The target is an ASCH domain-containing protein from Pseudomonadota.

Target sequence: MMGSIDDFWLRCRARLAPDDPGDRYRVRRIGNAQKLSESLLGLIISGEKTGLFSNPDEILPRPTAAEYFVFTDFGGRPRCAVRLLEARLIRFADVGPGETACESPAARDVTAWREIHGGYWRRMREAEGGSFSEDMLLLFQRFEVIYAEPPPAG

Starting antibody Fv, with each chain numbered sequentially: VH: EVQLVESGGGLVQPGGSLRLSCAASGFKVLLRILHWVRQAPGKGLEWVASIWEAYRITSYADSVKGRFTISADTSKNTAYLQMNSLRAEDTAVYYCARVLDVFAPGGGTLAYWGQGTLVTVSS VL: DIQMTQSPSSLSASVGDRVTITCRASQSISDFLAWYQQKPGKAPKLLIYSASILFSGVPSRFSGSRSGTDFTLTISSLQPEDFATYYCQQDYDGDFELTFGQGTKVEIK

Folding the sequences together gives this model.
């Protein structure tokens, strides 16, 4: 399976010639559960979700613009490759329509985004021994899909 | 104020069908995970199904897969449980419940519950 | 499939007693466990989430703790309104599937 991510990347490179992204990529799991992962990846691959928010320290070194990522499902299977267009720190309090426009359709309204995501960030901070604050930093990432494969049958 | 009101329960013969409704107020059904949990007379709680309409995610207990369908109508702010091929062991009070938070690895903790609706499957 | 084994199935206690109820998960579920109280003819009420966090309005005599896959609900000084059935519930399963323990009935002695 993990050798299959390298093979996935080689297929991506072969498809994108002459715009070959090169041999450097990073790997990121999308979603913290299999069904959520499948839903989020479907929205990413369809172009309906073009950004995400993460804990700034989830992946180190922090993702930056122009980097390539292979997005995997919860089981680690590669599903798409993306190029980051933007990656920046933002306070939870400062998240606005410019950022949420990149989210899944249900979460594009800022109030809806706060309802869907606010509980998650509170729980994550509490699990890490901290507390939620409107001043907490998130890493906002905007991206474009450069290559995708359909999910495995079944 | 968050409220959940179940309806649609009643007496039905084995093999029959019922559709339960969960009318929600104080939040949008689109944005929160909802669960159906049932309790047979004198028994414990059993999870039945979940829906997260925002991400089109549904899940079912093995005991009901293929027979029950959870859905939502966001224009009516209502979730549904369509129950087909009913069996005597489906006799229970059916509760609709809403999670406290939405991005949990499981389905979440059930902070808000309706009063329940009774389904009796008897020949 | 995550199974929750709750014990005891019932207990008798007097007002003022310290009551302890345990729940064991069949695998690691981190802190993703909730406790509920249910009285006859009523819907369950959330007491504790994330293993140890009291839900809003829950009296401080209730507490929860975790040791590995073992979870404990404690009532430090039982009150008349605490006679009820208590359930644990995991919310860790990645397919949005919940599992409840079988319940513990707390009865007046």
């Amino acid at each position: 399976m993990m050798g299959s991510i390298d093979d996935f990347w080689l297929r991506c490179r072969a498809r994108l010639a002459p715009d070959d992204p090169g041999d450097r990529y990073r790997v990121r799991r999308i979603g913290n559960a299999q069904k959520l992962s499948e839903s989020l990846l479907g929205l990413i691959i369809s172009g309906e979700k073009t950004g995400l928010f993460s804990n700034p320290d989830e992946i180190l070194p922090r993702p930056t613009a122009a980097e390539y990522f292979v997005f995997t499902d919860f089981g680690g299977r590669p599903r798409c490759a993306v190029r980051l267009l933007e990656a920046r720190l933002i306070r939870f309090a400062d998240v606005g329509p410019g950022e949420t426009a990149c989210e899944s359709p249900a979460a594009r309204d800022v109030t809806a985004w706060r309802e869907i995501h606010g509980g998650y960030w509170r729980r994550m901070r509490e699990a890490e021994g901290g507390s939620f604050s409107e001043d907490m930093l998130l890493l906002f990432q905007r991206f474009e899909v450069i290559y995708a494969e359909p999910p495995p049958a079944g | 104020e968050v409220q959940l009101v179940e309806s649609g329960g009643g007496l039905v013969q084995p093999g029959g069908s019922l559709r339960l409704s969960c009318a929600a107020s104080g939040f949008k059904v689109l944005l929160r995970i909802l669960h159906w949990v049932r309790q047979a007379p004198g028994k414990g709680l059993e999870w039945v199904a979940s829906i997260w309409e925002a991400y089109r995610i549904t899940s079912y207990a093995d005991s009901v897969k293929g027979r029950f369908t959870i859905s939502a109508d966001t224009s009516k702010n209502t979730a549904y449980l369509q129950m087909n091929s009913l069996r005597a062991e489906d006799t229970a009070v059916y509760y609709c419940a809403r999670v406290l938070d939405v991005f949990a690895p499981g389905g979440g903790t059930l902070a808000y519950w309706g009063q329940g609706t009774l389904v009796t499957v008897s020949s | 499939d995550i199974q929750m084994t709750q014990s005891p199935s019932s207990l008798s206690a007097s007002v003022g007693d310290r009551v302890t109820i345990t729940c064991r998960a069949s695998q690691s579920i981190s802190d993703f466990l909730a406790w509920y109280q249910q009285k006859p003819g009523k819907a369950p009420k959330l007491l504790i989430y994330s293993a140890s966090i009291l839900f809003s309005g829950v009296p401080s005599r209730f507490s929860g703790s975790r040791s590995g896959t073992d979870f404990t609900l404690t009532i430090s000084s039982l009150q008349p309104e605490d006679f009820a059935t208590y359930y644990c519930q995991q919310d860790y399963d990645g397919d949005f599937e919940l599992t409840f323990g079988q319940g513990t009935k707390v009865e007046i002695k």

All structures and binding effects described here are computed predictions, not laboratory measurements.

## Round 1: CDR-H1 and CDR-H3

The first swaps are heavy-chain Lys28Arg + Gly107Glu, and neither original residue has a lasting contact with the target. The pair is predicted to strengthen binding and becomes the incumbent.

Heavy-chain Arg28 lies against target Ala112 and forms a salt bridge with Glu115, while heavy-chain Glu107 only grazes target Asn32. Light-chain Asp91 loses its salt bridge to target Arg123. Arginine's broad charged tip may reach the glutamate better than lysine does, though the two swaps share the credit.

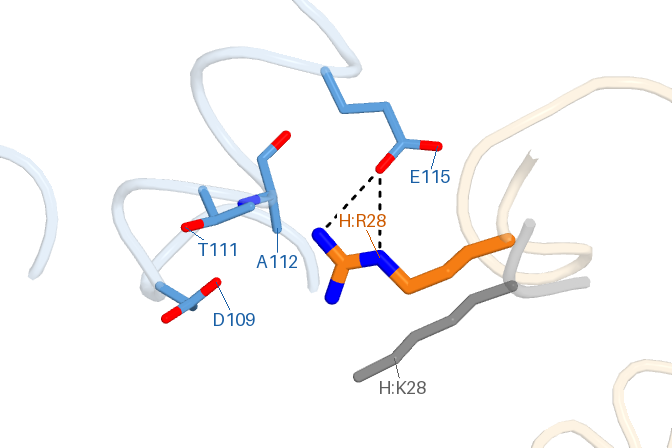
Heavy-chain Lys28Arg near target Ala112 and Glu115, with the old side chain gray, the new one orange and target residues blue. Dashes in these pictures mark polar contacts in a single prediction; only those that persist from model to model count as bonds in the text.

## Round 2: Heavy-chain 32 and 104

Next comes heavy-chain Arg32Ala + Ala104Trp. The arginine hydrogen-bonds to the backbone of target Glu115, and the alanine touches target Tyr120 and Arg123. This variant outperforms the incumbent in silico, so both swaps carry forward.

Heavy-chain Ala32 gives up the hydrogen bond, but Trp104 extends its position's reach to target Met124 and Ala127. Heavy-chain Trp52 and Tyr55 also gain contact with target Ile116. The large indole plausibly covers helix surface that alanine leaves exposed.

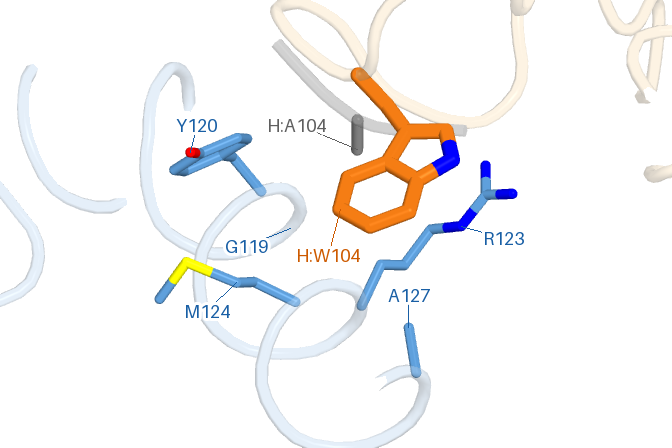
Heavy-chain Ala104Trp beside target Tyr120, Arg123, Met124 and Ala127.

## Round 3: Heavy-chain 54 and 100

Heavy-chain Ala54Ile + Leu100Ile changes two lightly engaged residues: the alanine brushes target Ala106 and Ile116, and the leucine brushes target Arg123. The pair comes out far behind in the prediction.

Heavy-chain Ile54 now meets target Ala106 and Ala107, and heavy-chain Ile100 presses against target Arg123. However, heavy-chain Trp52 loses target Ile116, and heavy-chain Tyr55 loses target Ser104. The branched side chains may gain their contacts by displacing better-placed neighbors.

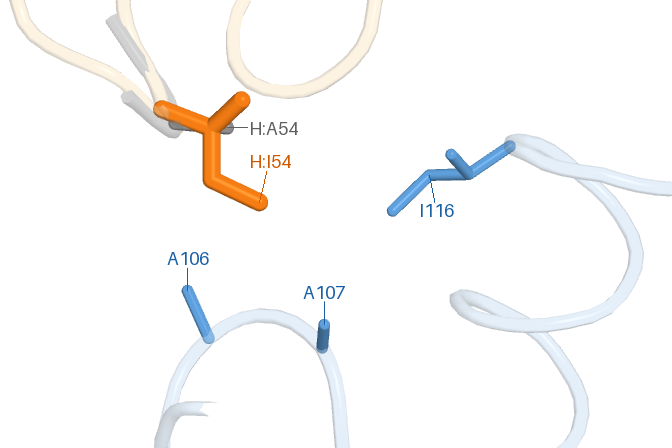
Heavy-chain Ala54Ile with target Ala106, Ala107 and Ile116.

## Round 4: Heavy-chain 100 and 101

In heavy-chain Leu100Ile + Asp101Ser, the leucine again starts at the edge of target Arg123. The aspartate rests against target Gly119 and Arg123 and forms a salt bridge with the latter. Predicted binding diminishes sharply.

Heavy-chain Ile100 contacts target Arg123, but heavy-chain Ser101 only skims its partners, and heavy-chain Trp52 and Tyr55 leave target Ile116. Losing the charge pair is a likely cost, although the isoleucine may contribute too.

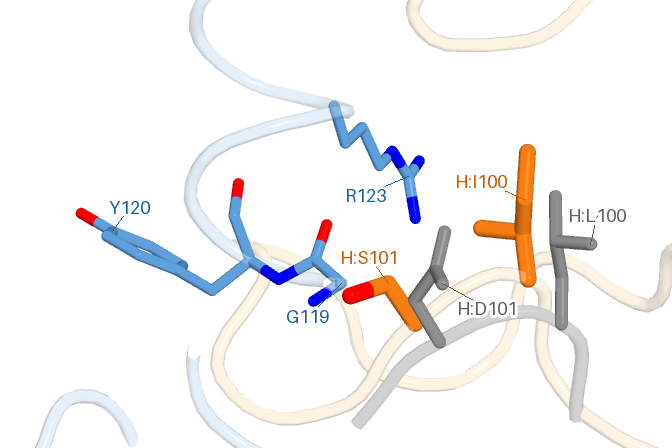
Heavy-chain Leu100Ile + Asp101Ser near target Gly119, Tyr120 and Arg123.

## Round 5: Heavy-chain 103 and 107

The swaps here are heavy-chain Phe103Tyr + Glu107Leu. The phenylalanine sits among target Leu36, Ile116, His117 and Tyr120, with a backbone hydrogen bond to target Asn32. The glutamate has no consistent partner. The variant underperforms in silico.

Heavy-chain Tyr103 lies along target Tyr120, Arg123 and Met124 instead, while heavy-chain Trp104 picks up target Asn32. Heavy-chain Leu107 finds no partner either. The original, largely nonpolar niche may lack room for an added hydroxyl, forcing the loop to rearrange.

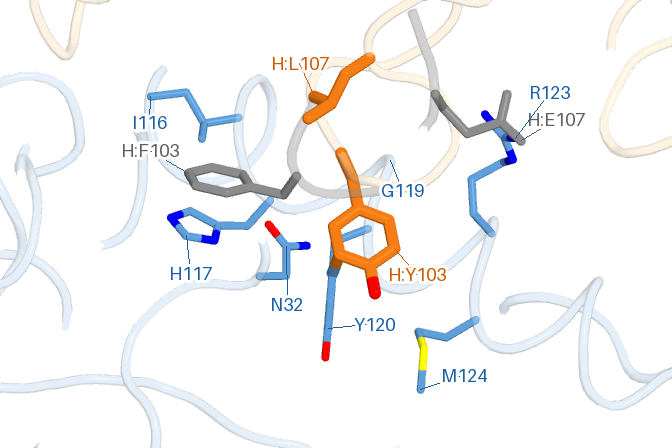
Heavy-chain Phe103Tyr + Glu107Leu with target Asn32, Ile116, His117, Tyr120, Arg123 and Met124.

## Round 6: Heavy-chain 27 and 31

Heavy-chain Phe27Asp + Leu31Asn replaces a phenylalanine that grazes target Glu115 and a leucine nestled against target Ala106, Ala112, Glu115 and Ile116. The change is predicted to be strongly deleterious.

The antibody shifts on the target. Heavy-chain Asp27 makes no lasting contact, and Asn31 retains only a faint touch on target Glu115. A polar amide probably covers this mostly hydrophobic patch poorly, and removing the phenylalanine may also unsettle the loop.

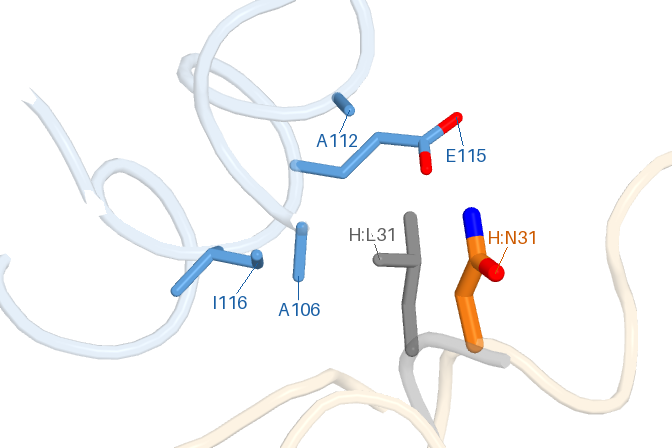
Heavy-chain Leu31Asn beside target Ala106, Ala112, Glu115 and Ile116.

## Round 7: Heavy-chain 55 and 57

This round tests heavy-chain Tyr55Arg + Ile57Met. The tyrosine contacts target Leu36, Leu40, Leu43, Ser104 and Ile116 and makes a backbone hydrogen bond with target Ser39. The isoleucine leans on target Lys35 and Leu36. The variant falls far behind in the prediction.

No reliable binding arrangement emerges, so new contacts cannot be read. One reasonable inference is that this leucine-rich surface suits an aromatic ring better than a charged, flexible side chain.

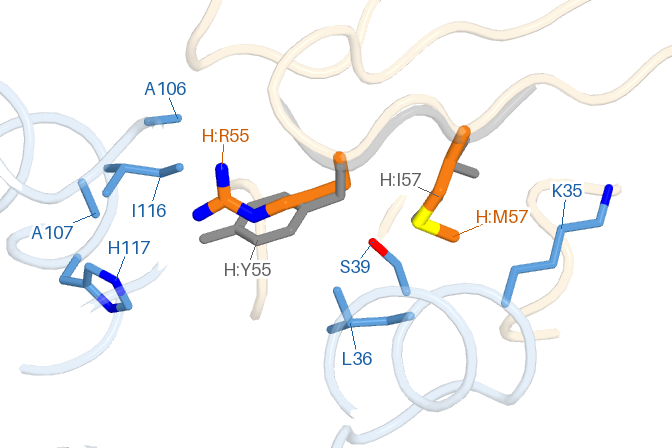
Heavy-chain Tyr55Arg + Ile57Met, laid onto the earlier design's pose, near target Lys35, Leu36, Ser39 and Ile116.

## Round 8: Heavy-chain 102 and 103

With heavy-chain Val102Ile + Phe103Met, the outgoing valine touches target Ile116, and the phenylalanine occupies its niche between target Leu36, Ile116, His117 and Tyr120. The pair is predicted to weaken binding greatly.

Heavy-chain Ile102 keeps target Ile116 and adds a backbone hydrogen bond with target Tyr120. Heavy-chain Met103 moves out to target Arg123, and heavy-chain Trp104 turns toward target Asn32 and Leu36. As in round 5, the loop reorganizes, suggesting that phenylalanine's particular shape helps hold it in place.

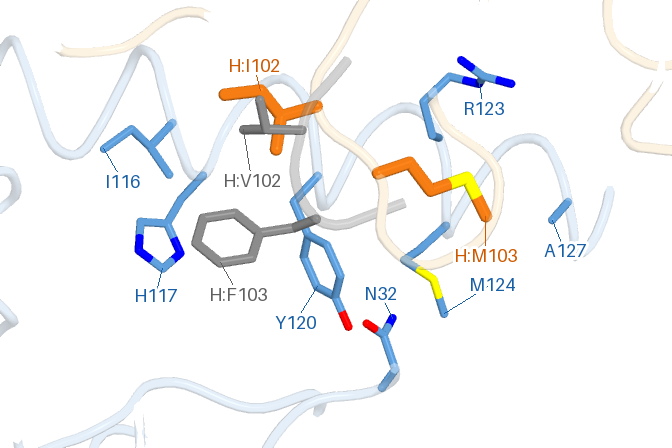
Heavy-chain Val102Ile + Phe103Met with target Asn32, Ile116, His117, Tyr120 and Arg123.

## Round 9: CDR-H3 and CDR-L3

Heavy-chain Val102Pro + light-chain Asp91Gly alters the valine against target Ile116 and an aspartate that no longer has a regular target partner. The combination comes out ahead in the prediction and takes over as the incumbent.

Heavy-chain Pro102 still touches target Ile116, and light-chain Gly91 makes no lasting contact. Heavy-chain Pro105 takes up target Tyr120 as heavy-chain Phe103 releases it, and light-chain Asp95 engages target Gln34. Proline may stiffen the loop in a useful shape, but the contacts do not reveal which swap matters.

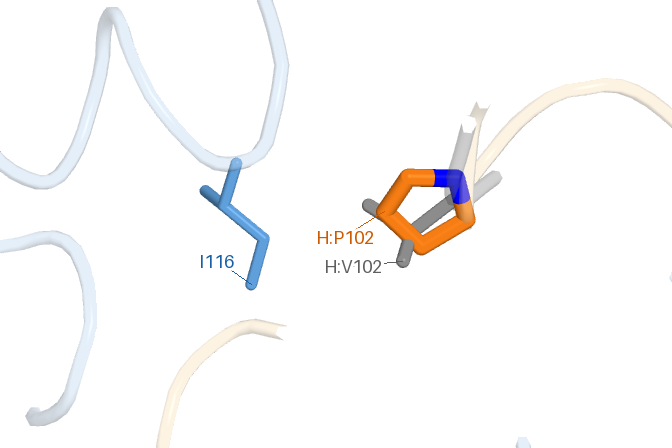
Heavy-chain Val102Pro next to target Ile116.

## Round 10: Heavy-chain 28 and 104

The next pair is heavy-chain Arg28Trp + Trp104Gln. The arginine touches target Ala112 and holds Glu115 through a salt bridge and a backbone hydrogen bond. The tryptophan covers target Tyr120, Arg123 and Met124. In silico, the variant underperforms by a wide margin.

Its placement on the target is too uncertain to interpret. Giving up a charge pair and a broad aromatic contact together probably removes too much support.

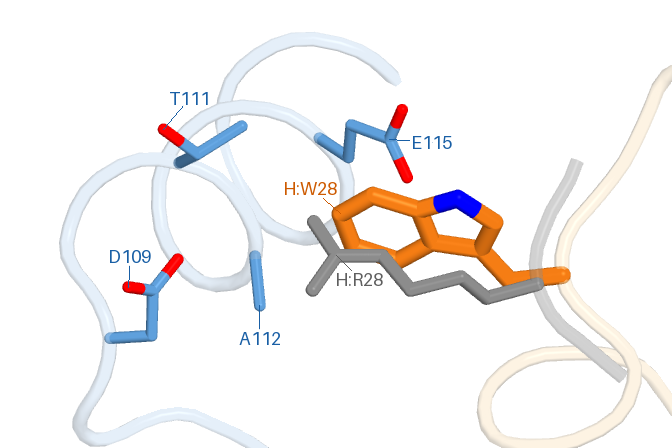
Heavy-chain Arg28Trp near target Asp109, Thr111, Ala112 and Glu115.

## Round 11: Heavy-chain 55 and 104

Heavy-chain Tyr55Ala + Trp104Tyr changes the ring against target Leu36, Leu40, Leu43 and Ile116, along with the ring against target Tyr120, Arg123 and Met124. The predicted effect is severely deleterious.

Again, the complex cannot be modelled dependably. Alanine would leave the leucine-rich patch largely uncovered, so this result says little about whether tyrosine alone could replace the tryptophan.

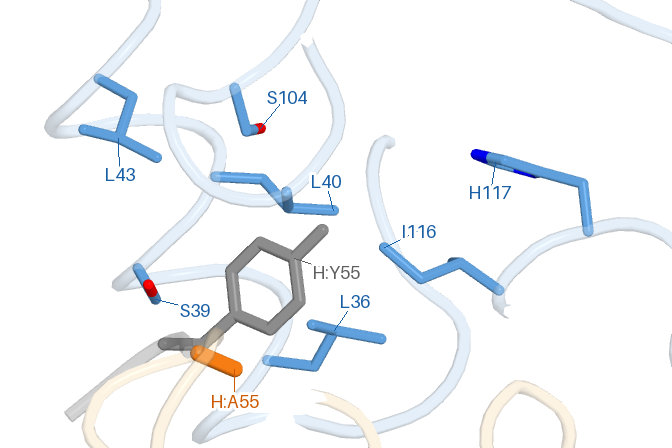
Heavy-chain Tyr55Ala with target Leu36, Ser39, Leu40, Leu43 and Ile116.

## Round 12: Heavy-chain 28 and 54

In heavy-chain Arg28Tyr + Ala54Ile, the arginine starts out paired with target Glu115, and the alanine lightly touches target Ala106 and Ile116. These swaps are predicted to diminish binding substantially.

Heavy-chain Tyr28 keeps the backbone hydrogen bond but cannot form the salt bridge. Heavy-chain Ile54 presses on target Ala106 and Ile116, while heavy-chain Leu31 loses target Ala106 and heavy-chain Tyr55 loses target Ser104. The latter loss echoes round 3, hinting that isoleucine crowds this corner.

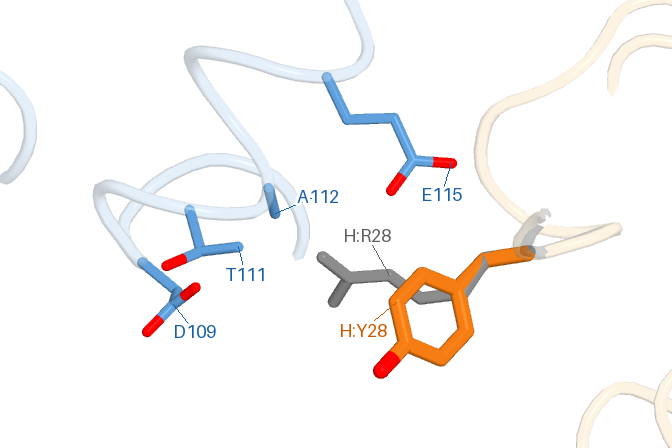
Heavy-chain Arg28Tyr beside target Ala112 and Glu115.

## Round 13: Heavy-chain 100 and 101

Heavy-chain Leu100Phe + Asp101Ser revisits the leucine that skims target Arg123 and the aspartate that forms a salt bridge with it. The incumbent's predicted binding is weakened by the change.

Heavy-chain Phe100 lies against target Arg123. Heavy-chain Ser101 touches target Gly119 and Arg123 and hydrogen-bonds to the glycine's backbone. As in round 4, neutral contacts seem unable to make up for the missing charge pair.

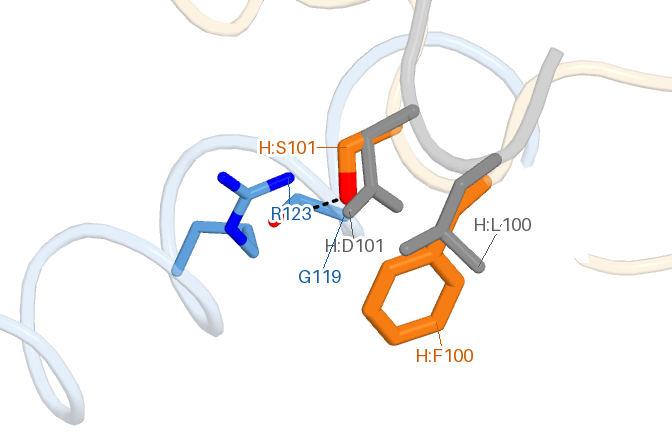
Heavy-chain Leu100Phe + Asp101Ser near target Gly119 and Arg123.

## Round 14: Heavy-chain 28 and 55

Heavy-chain Arg28Asn + Tyr55Arg replaces the salt-bridge partner of target Glu115 and the ring covering target Leu36, Leu40 and Leu43. The variant comes out far behind in the prediction.

No trustworthy pose is found, as with every variant lacking heavy-chain Tyr55. That pattern points to the ring as an anchor, although it is never swapped alone.

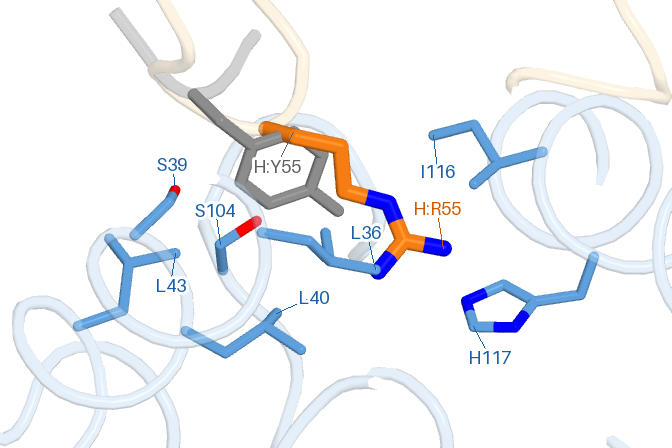
Heavy-chain Tyr55Arg with target Leu36, Ser39, Leu40, Leu43 and Ile116.

## What the predictions favor

The best design is the incumbent from round 9, carrying heavy-chain Lys28Arg + Arg32Ala + Val102Pro + Ala104Trp + Gly107Glu and light-chain Asp91Gly. It far outperforms the starting antibody in silico, and its interface is modelled with confidence.

Final sequence: VH: EVQLVESGGGLVQPGGSLRLSCAASGFRVLLAILHWVRQAPGKGLEWVASIWEAYRITSYADSVKGRFTISADTSKNTAYLQMNSLRAEDTAVYYCARVLDPFWPGEGTLAYWGQGTLVTVSS VL: DIQMTQSPSSLSASVGDRVTITCRASQSISDFLAWYQQKPGKAPKLLIYSASILFSGVPSRFSGSRSGTDFTLTISSLQPEDFATYYCQQGYDGDFELTFGQGTKVEIK

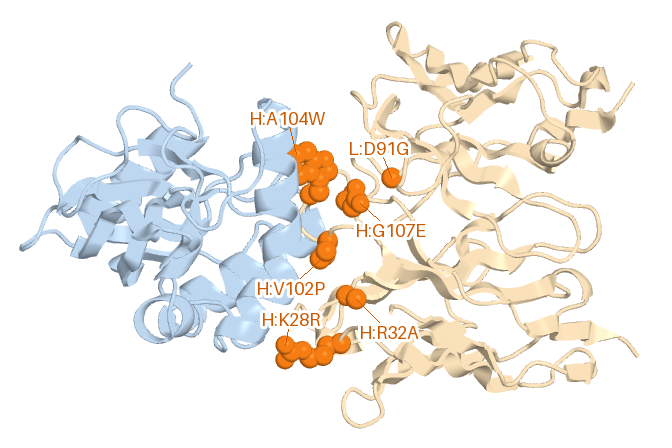
The final complex, with the target pale blue, the binder pale orange and side chains that differ from the start as orange spheres.

Because swaps always come in pairs, preferences at single positions remain inferences. The predictions favor hydrophobic coverage of the target's helices. Heavy-chain Tyr55 covers target Leu36, Leu40 and Leu43, while heavy-chain Leu31, Trp52, Pro102 and Phe103 gather around target Ile116. Heavy-chain Trp104 supplies a broad ring for target Tyr120, Arg123 and Met124.

They also favor complementary charges nearby: heavy-chain Arg28 for target Glu115, and heavy-chain Asp101 for target Arg123, which also pairs with heavy-chain Glu107 in the final model. Heavy-chain Thr58 and Ser59 and light-chain Asp95 add hydrogen bonds to target Lys35.

The changes to avoid, by these predictions, are neutral residues at heavy-chain 28 or 101, a polar residue at 31, added bulk at 54, and loss of Tyr55, Phe103 or Trp104. Extra contact at heavy-chain 100 brings no predicted gain in the pairs tried. New contacts appear most useful when they leave the existing hydrophobic anchors in place.